Shaping a nanobody against an McjB-domain protein

How does a nanobody cover exposed hydrophobic side chains while also accommodating the polar backbone and acidic groups beside them? Burying nonpolar surface is generally favorable, but polar groups that lose their water need new partners. That is the problem at this site, built from helices, strands and loops, on the Microcin J25-processing protein McjB C-terminal domain-containing protein from Bacillales.

Target sequence: MSLYRKARTYMSFPVAMKLMFIEAYVYLAWGRVFKQLPFAKVAPSLGDFMKETPYTCSEEELKQLRQISRAVHAMSRVTWWESQCLVKAVAAKKMLERRSIPYTLYLGSGRDDQGQMVAHAWLRSGSYIVTGKEGHEKYAIVGIFGKDMRAEKMNFNRSSGKEFLR

Starting nanobody: EVQLVESGGGLVKPGGSLRLSCAASGFTVSSATMAWFRQAPGKEREFVSAILMNGVTLYVDSVKGRFTISRDNAKNSLYLQMNSLRAEDTAVYYCAALIPYRGGRGAKEYWGQGTLVTVSS

A model of the two together, with the target as the first chain:
Amino acid sequence: MSLYRKARTYMSFPVAMKLMFIEAYVYLAWGRVFKQLPFAKVAPSLGDFMKETPYTCSEEELKQLRQISRAVHAMSRVTWWESQCLVKAVAAKKMLERRSIPYTLYLGSGRDDQGQMVAHAWLRSGSYIVTGKEGHEKYAIVGIFGKDMRAEKMNFNRSSGKEFLR
Amino acid sequence: EVQLVESGGGLVKPGGSLRLSCAASGFTVSSATMAWFRQAPGKEREFVSAILMNGVTLYVDSVKGRFTISRDNAKNSLYLQMNSLRAEDTAVYYCAALIPYRGGRGAKEYWGQGTLVTVSS
Repeated sequence: MSLYRKARTYMSFPVAMKLMFIEAYVYLAWGRVFKQLPFAKVAPSLGDFMKETPYTCSEEELKQLRQISRAVHAMSRVTWWESQCLVKAVAAKKMLERRSIPYTLYLGSGRDDQGQMVAHAWLRSGSYIVTGKEGHEKYAIVGIFGKDMRAEKMNFNRSSGKEFLR
Repeated sequence: EVQLVESGGGLVKPGGSLRLSCAASGFTVSSATMAWFRQAPGKEREFVSAILMNGVTLYVDSVKGRFTISRDNAKNSLYLQMNSLRAEDTAVYYCAALIPYRGGRGAKEYWGQGTLVTVSS
């Protein structure tokens, strides 16, 4: 997107969306820094390991999720650095954390047409895939990081497995 | 039916070693992300270590260099070698599995019953 088109697009949005675009840009930059750090060091900040959040969300939350997804994807096209799937997922995660909206970040592994190992990251909130939706179903999930600001109490009687509806 | 059964816990002096085992049935350990968690009395369950399906291992900082996670596909088992044990490692240790649904459309988590590790003089 050219500089002129970036400026024109930005000015045509409501003030709330303009602020979301600025927020997304800042968190995409943060995600790029995050990606440069050793994964084992930064992985705990992604969320609680092996925690999946509920698949339900309100219509108001869904509206916010769509706006956040739009902002992250739009701004990822105007940054001078390439915003990989992990960078976008981390940026959206930060935006959801600020709004106390639950999320689940997935790390997936697969192979490309040439047999090379490839990785993918996608972010879900409720039943909505905020980032990384395209092709995500092809990957075997190797990591799950979830955060639900409504704390779930730990319960010894819940030692059995959980199943989330799809 | 998926089952995870931990063993190898016990009482050990500081500086000692233990090896935890987790026998898995109902699935293949190489087809899942496997992990160890622990819970000390009065505290929240905390992540200790994981081995992802592609073999990548993760550790919490407090155990890095002292604990080693591994799996044995032939025995369908997960292990945690714990060296240089400290009093703060005292906890119930849980084996966990993250098993993808067919077609890559989510995953289900399974937990074992836990094995107690006590590190005391």

All structures here are computed rather than measured, so read every effect on binding as a prediction. Numbering is sequential along each chain and follows no antibody scheme.

At the start, the binder's Thr33, Phe37, Phe47 and Ala50 gather around target Phe49, while its Phe37, Ala96 and Leu98 meet target Met50. Each variant makes one swap in the incumbent, the best design so far, and is compared with it.

What happens on changing Arg105 to Glu in CDR3, where the arginine rests against target Glu137?

Result: The modelled interaction gets weaker, and the starting design remains the incumbent. The variant cannot be placed reliably on the target, so repulsion between the two glutamates is only a plausible explanation.

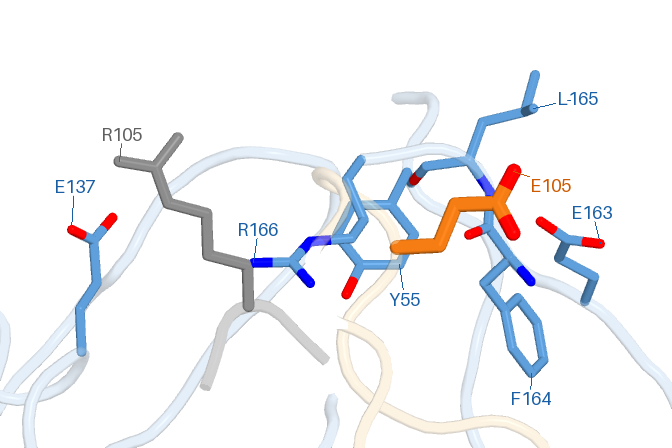
Arg105 to Glu, overlaid on the incumbent's pose, with the old side chain gray, the new one orange and target residues, including Glu137 and Arg166, blue. In every panel, a dashed line is a polar contact in that particular model; the text goes by what most predictions agree on, which may be fewer bonds.

Ala96 in CDR3 sits against target Met50. How does Ala96 to Met fare?

Result: Predicted binding is about the same, and alanine stays. The methionine still meets Met50. Binder Leu98, Ala107 and Glu109 gain contacts with target Phe164, but binder Thr33 loses its packing with target Phe49, as does Leu98 with target Ile144. The gains and losses may cancel.

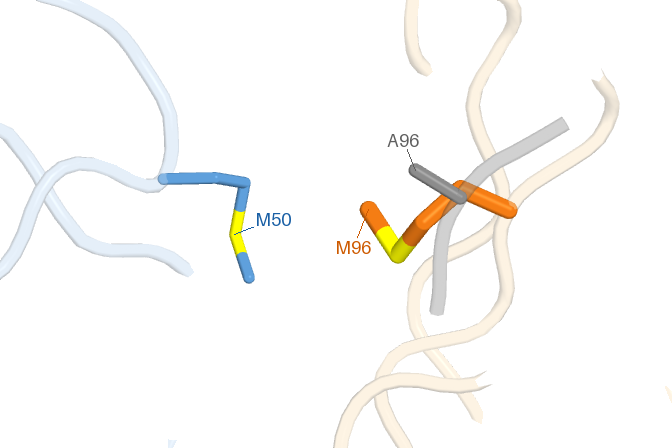
Ala96 to Met beside target Met50.

What about Arg105 to Gly, which removes the CDR3 side chain lying against target Glu137?

Result: The modelled interface improves, and this variant becomes the incumbent. Gly105 forms a hydrogen bond with Glu137, backbone to backbone. Being small and flexible, glycine probably lets the loop approach closely enough for the main chains to pair.

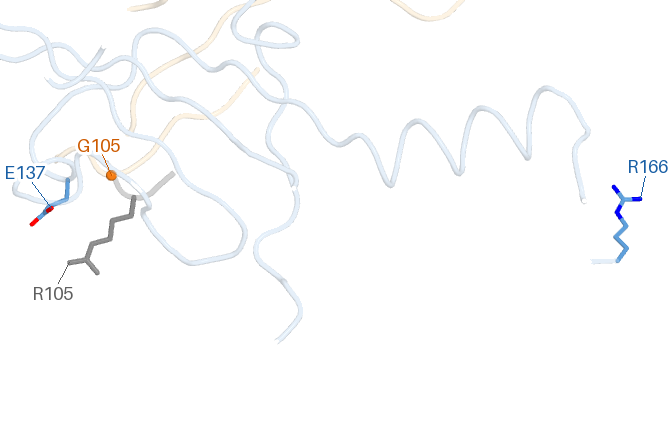
Arg105 to Gly with target Glu137 and Arg166.

In CDR2, Met53 leans on Val142 in a target strand. What does Met53 to Thr do?

Result: This variant is expected to be a stronger binder, so Thr53 is carried forward. It contacts the same valine. A shorter, partly polar side chain may fit this spot with less loss of freedom, though the contacts alone do not explain the gain.

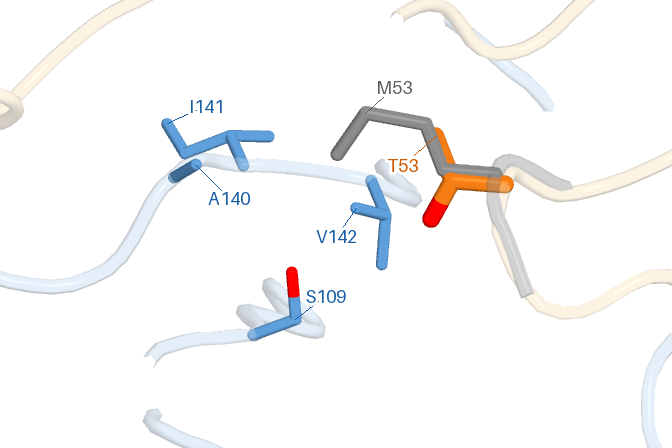
Met53 to Thr near target Ser109, Ala140, Ile141 and Val142.

Val56 in CDR2 only grazes target Phe39. What follows from Val56 to Gly?

Result: The modelled interface deteriorates sharply, and valine is kept. No dependable binding arrangement emerges. So light a contact seems unlikely to account for the loss, and glycine may instead loosen the shape of CDR2.

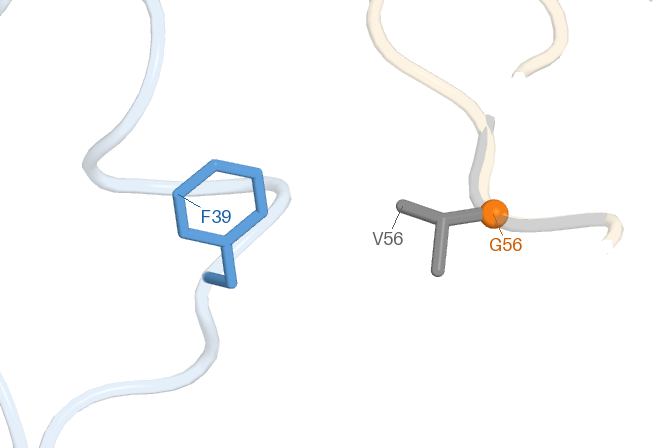
Val56 to Gly near target Phe39, overlaid on the incumbent's pose.

The incumbent's Leu58, in CDR2, nestles among target Phe39, Ala40, Ala43 and Phe49. How does Leu58 to Met compare?

Result: A weaker binder is expected, and leucine stays. Methionine retains Phe49 and reaches target Phe145, but gives up the helical residues Phe39, Ala40 and Ala43. Branched leucine probably fills this space better than an unbranched chain of similar size.

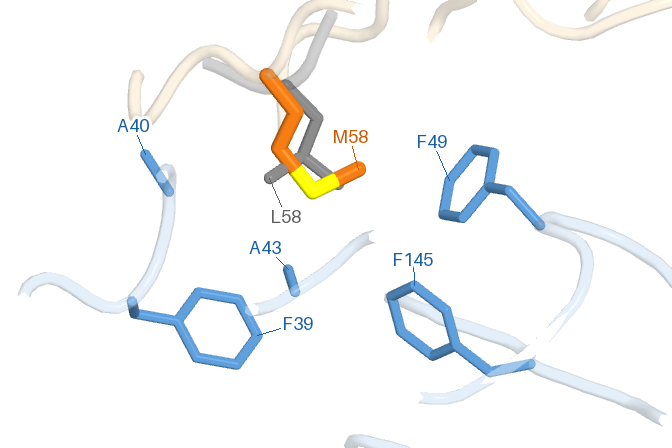
Leu58 to Met among target Phe39, Ala40, Ala43, Phe49 and Phe145.

Gly105 in CDR3 pairs its backbone with that of target Glu137. What is the effect of Gly105 to Tyr?

Result: The modelled interaction gets much weaker, so the incumbent stands. The variant's position on the target is uncertain, but a bulky ring could obstruct the close approach that glycine allows.

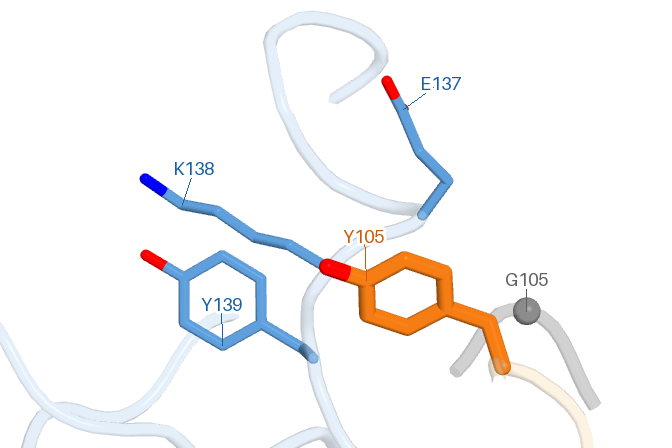
Gly105 to Tyr near target Glu137, Lys138 and Tyr139, overlaid on the incumbent's pose.

And Gly105 to Val, which puts a compact, branched side chain at the same backbone contact with target Glu137?

Result: This too is expected to be a far weaker binder, with no trustworthy placement, and glycine remains. Since arginine, glutamate, tyrosine and valine all rank below it, the likely requirement is minimal bulk or a backbone shape that glycine readily adopts.

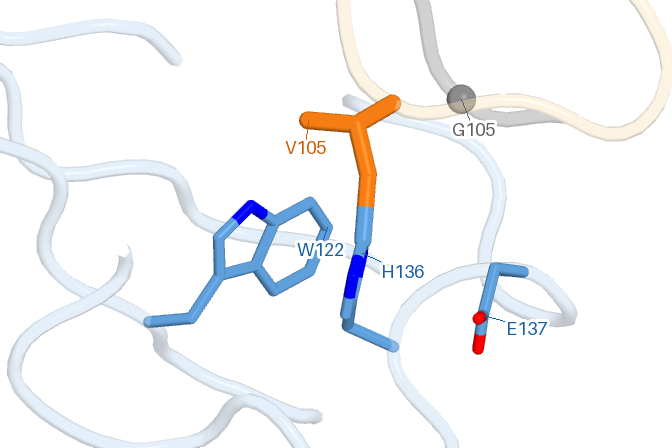
Gly105 to Val with target Trp122, His136 and Glu137.

Thr53 in CDR2 touches target Val142. What comes of Thr53 to Val, which trades a hydroxyl for a methyl group?

Result: The modelled interface deteriorates, and threonine is retained. Valine still touches Val142, but binder Leu58 loses its contact with target Phe49. Threonine outranks both methionine and the similarly shaped valine, which suggests that its polarity matters, although no specific hydrogen bond is identified.

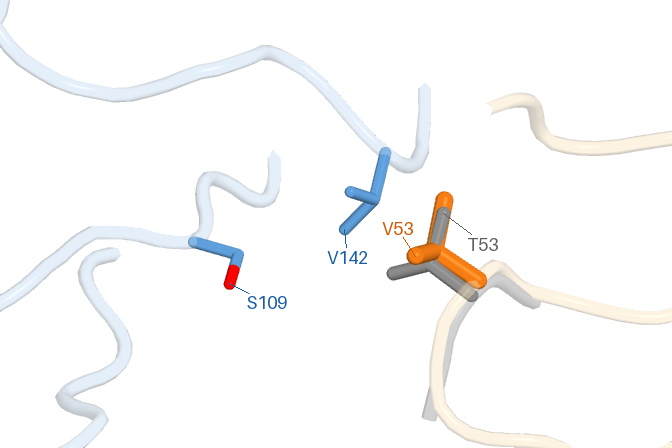
Thr53 to Val beside target Ser109 and Val142.

Glu109 in CDR3 makes only glancing contact with target Met50. How does Glu109 to Lys turn out?

Result: The modelled interaction gets stronger, making this the new incumbent. Lys109 lies against target Met50 and Glu52, donates a hydrogen bond to the Met50 backbone and forms a salt bridge with Glu52. The gain probably comes from replacing a negative charge near that acid with a positive one, on a chain long enough to pack as well.

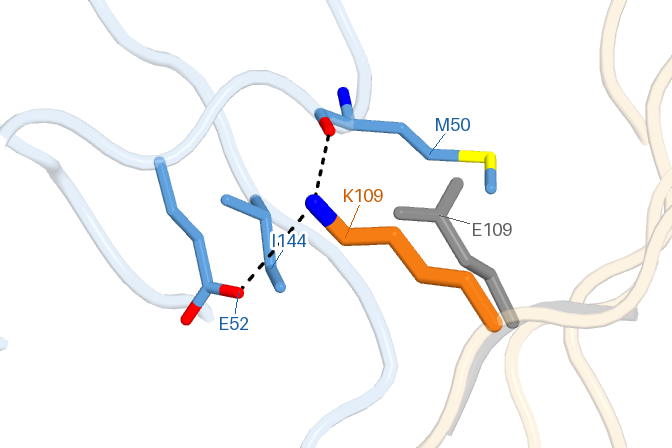
Glu109 to Lys with target Met50, Glu52 and Ile144.

Tyr59 in CDR2 brushes target Pro44. Where does Tyr59 to Val leave the design?

Result: The modelled interaction is essentially unchanged, and tyrosine stays. Valine is similarly peripheral to Pro44, while binder Leu58 picks up a contact with target Phe39. The aromatic ring apparently contributes little to this interface.

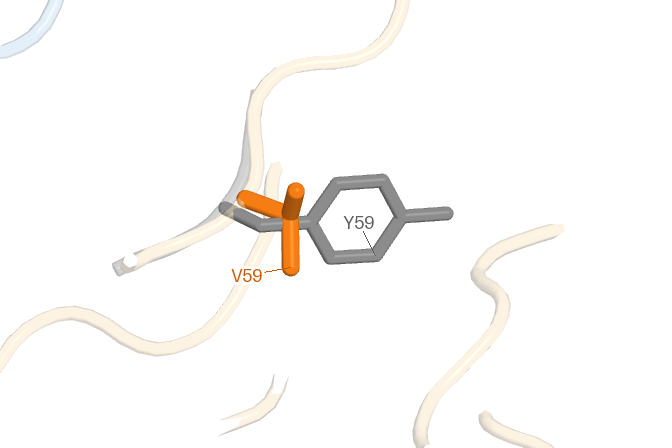
Tyr59 to Val, with no target residue close enough to draw.

Thr33 in CDR1 presses against target Phe49 and hydrogen bonds to the backbone of target Val142. What does Thr33 to Tyr bring?

Result: The modelled interface deteriorates greatly, and the swap is dropped. The new contacts cannot be assigned reliably. Tyrosine also has a hydroxyl, but holds it much farther out, so it probably forfeits the hydrogen bond while crowding the site.

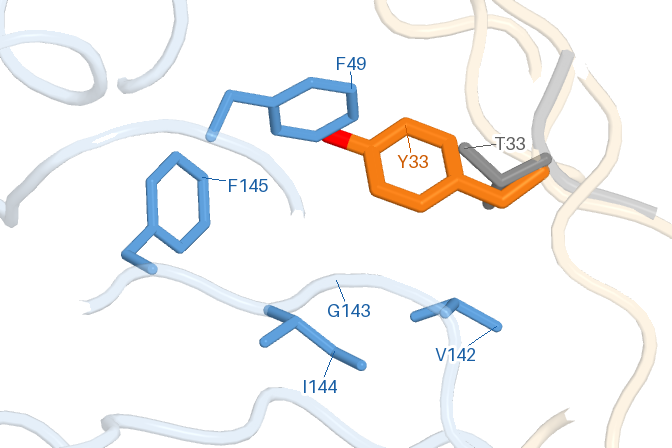
Thr33 to Tyr with target Phe49 and Val142 through Phe145.

Thr57 in CDR2 is just within reach of target Ala40. How does the design respond to Thr57 to Leu?

Result: The variant is expected to bind about as well as the incumbent, which keeps its place. Leucine scarcely meets Ala40 either, suggesting that the added nonpolar surface goes unused. Binder Lys109 loses its packing against target Glu52 without an evident net cost.

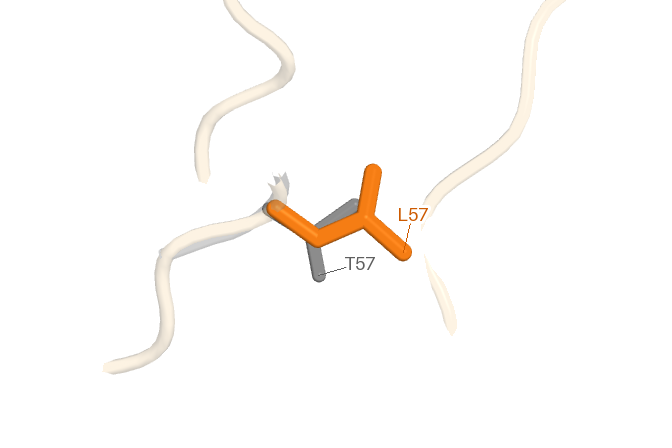
Thr57 to Leu, with no target residue near enough to show.

What of Thr33 to Lys, at the CDR1 position that contacts target Phe49 and bonds to the Val142 backbone?

Result: A much weaker binder is expected, and threonine stays. The complex has no convincing arrangement. Lysine may force both length and charge into a snug, largely nonpolar space. Together with tyrosine, it points to a need for a small hydrogen bonding residue.

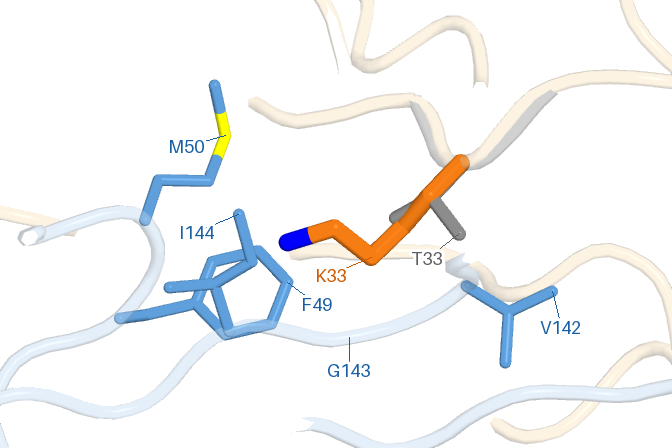
Thr33 to Lys near target Phe49, Met50 and Val142 through Ile144, overlaid on the incumbent's pose.

How does Thr57 to Phe play out, placing an aromatic ring where CDR2 skims target Ala40?

Result: The modelled interface holds about level, and the swap is not adopted. Contact with Ala40 remains marginal. Binder Val56 and Leu98 gain packing with target Phe39 and Met50, respectively, while binder Thr53 and Lys109 lose theirs with target Val142 and Glu52. Position 57 seems tolerant because it lies at the rim.

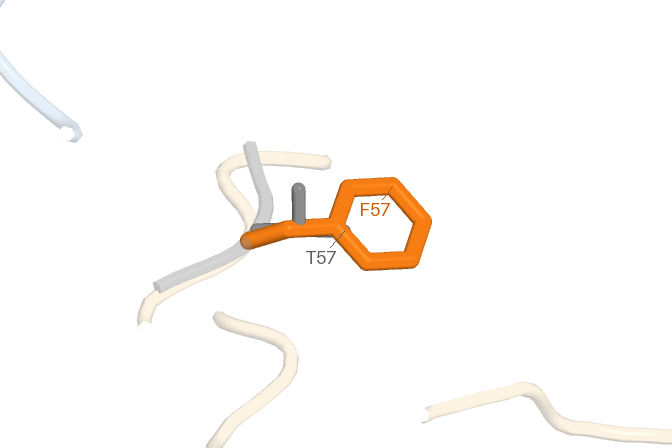
Thr57 to Phe, with no target residue within drawing range.

Leu52 in CDR2 lightly touches target Phe39 and Val142. What happens with Leu52 to Arg?

Result: The modelled interaction gets far weaker, and leucine is kept. With no reliable bound position the cause is uncertain, but a large charged group may be hard to accommodate beside these hydrophobic residues.

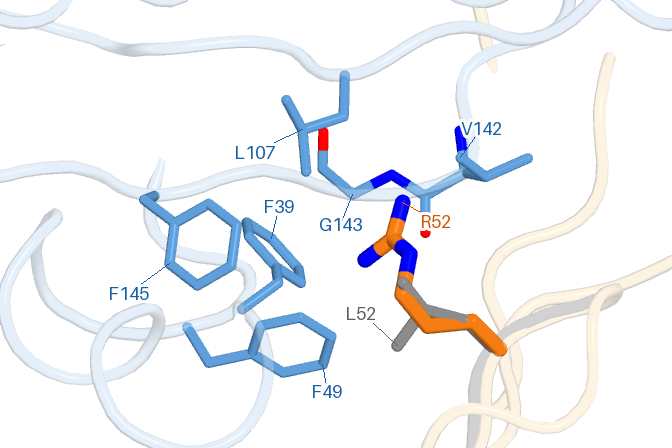
Leu52 to Arg, overlaid on the incumbent's pose, among target residues including Phe39, Phe49 and Val142.

The best design overall carries Met53 to Thr, Arg105 to Gly and Glu109 to Lys, and is expected to be a far stronger binder than the start. Its interface is predicted with confidence.

Final nanobody: EVQLVESGGGLVKPGGSLRLSCAASGFTVSSATMAWFRQAPGKEREFVSAILTNGVTLYVDSVKGRFTISRDNAKNSLYLQMNSLRAEDTAVYYCAALIPYRGGGGAKKYWGQGTLVTVSS

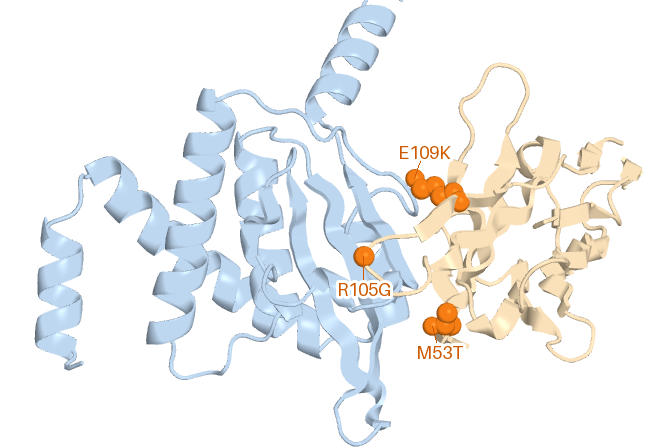
The whole final complex, with the target pale blue, the binder pale orange and the side chains that differ from the start as orange spheres.

What does this target want from a binder? The predictions favor a hydrophobic cover over its loop residues Phe49 and Met50. Binder Phe37, Phe47 and Ala50 meet the former, and Phe37, Ala96 and Trp111 the latter. Leucine is preferred to methionine at binder position 58, where it spans target Ala40, Ala43, Phe49 and Phe145. Binder Leu98, Pro100 and Ala107 extend the nonpolar contact along the target strand, though no swap tests them.

Around that core, the predictions favor well placed polar groups on the binder: a small threonine at 33 to bond with the target's Val142 backbone, another at 53 beside that valine, glycine at 105 to pair with the backbone of target Glu137 and Tyr139, and lysine at 109 to engage target Met50 and Glu52.

They argue against long or bulky residues at binder position 33, side chains at 105, purely nonpolar replacements at 53 and an acid at 109. Positions 57 and 59 tolerate the swaps tried without benefit. A light contact does not guarantee such freedom, however, since arginine at 52 and glycine at 56 each carry a large predicted cost.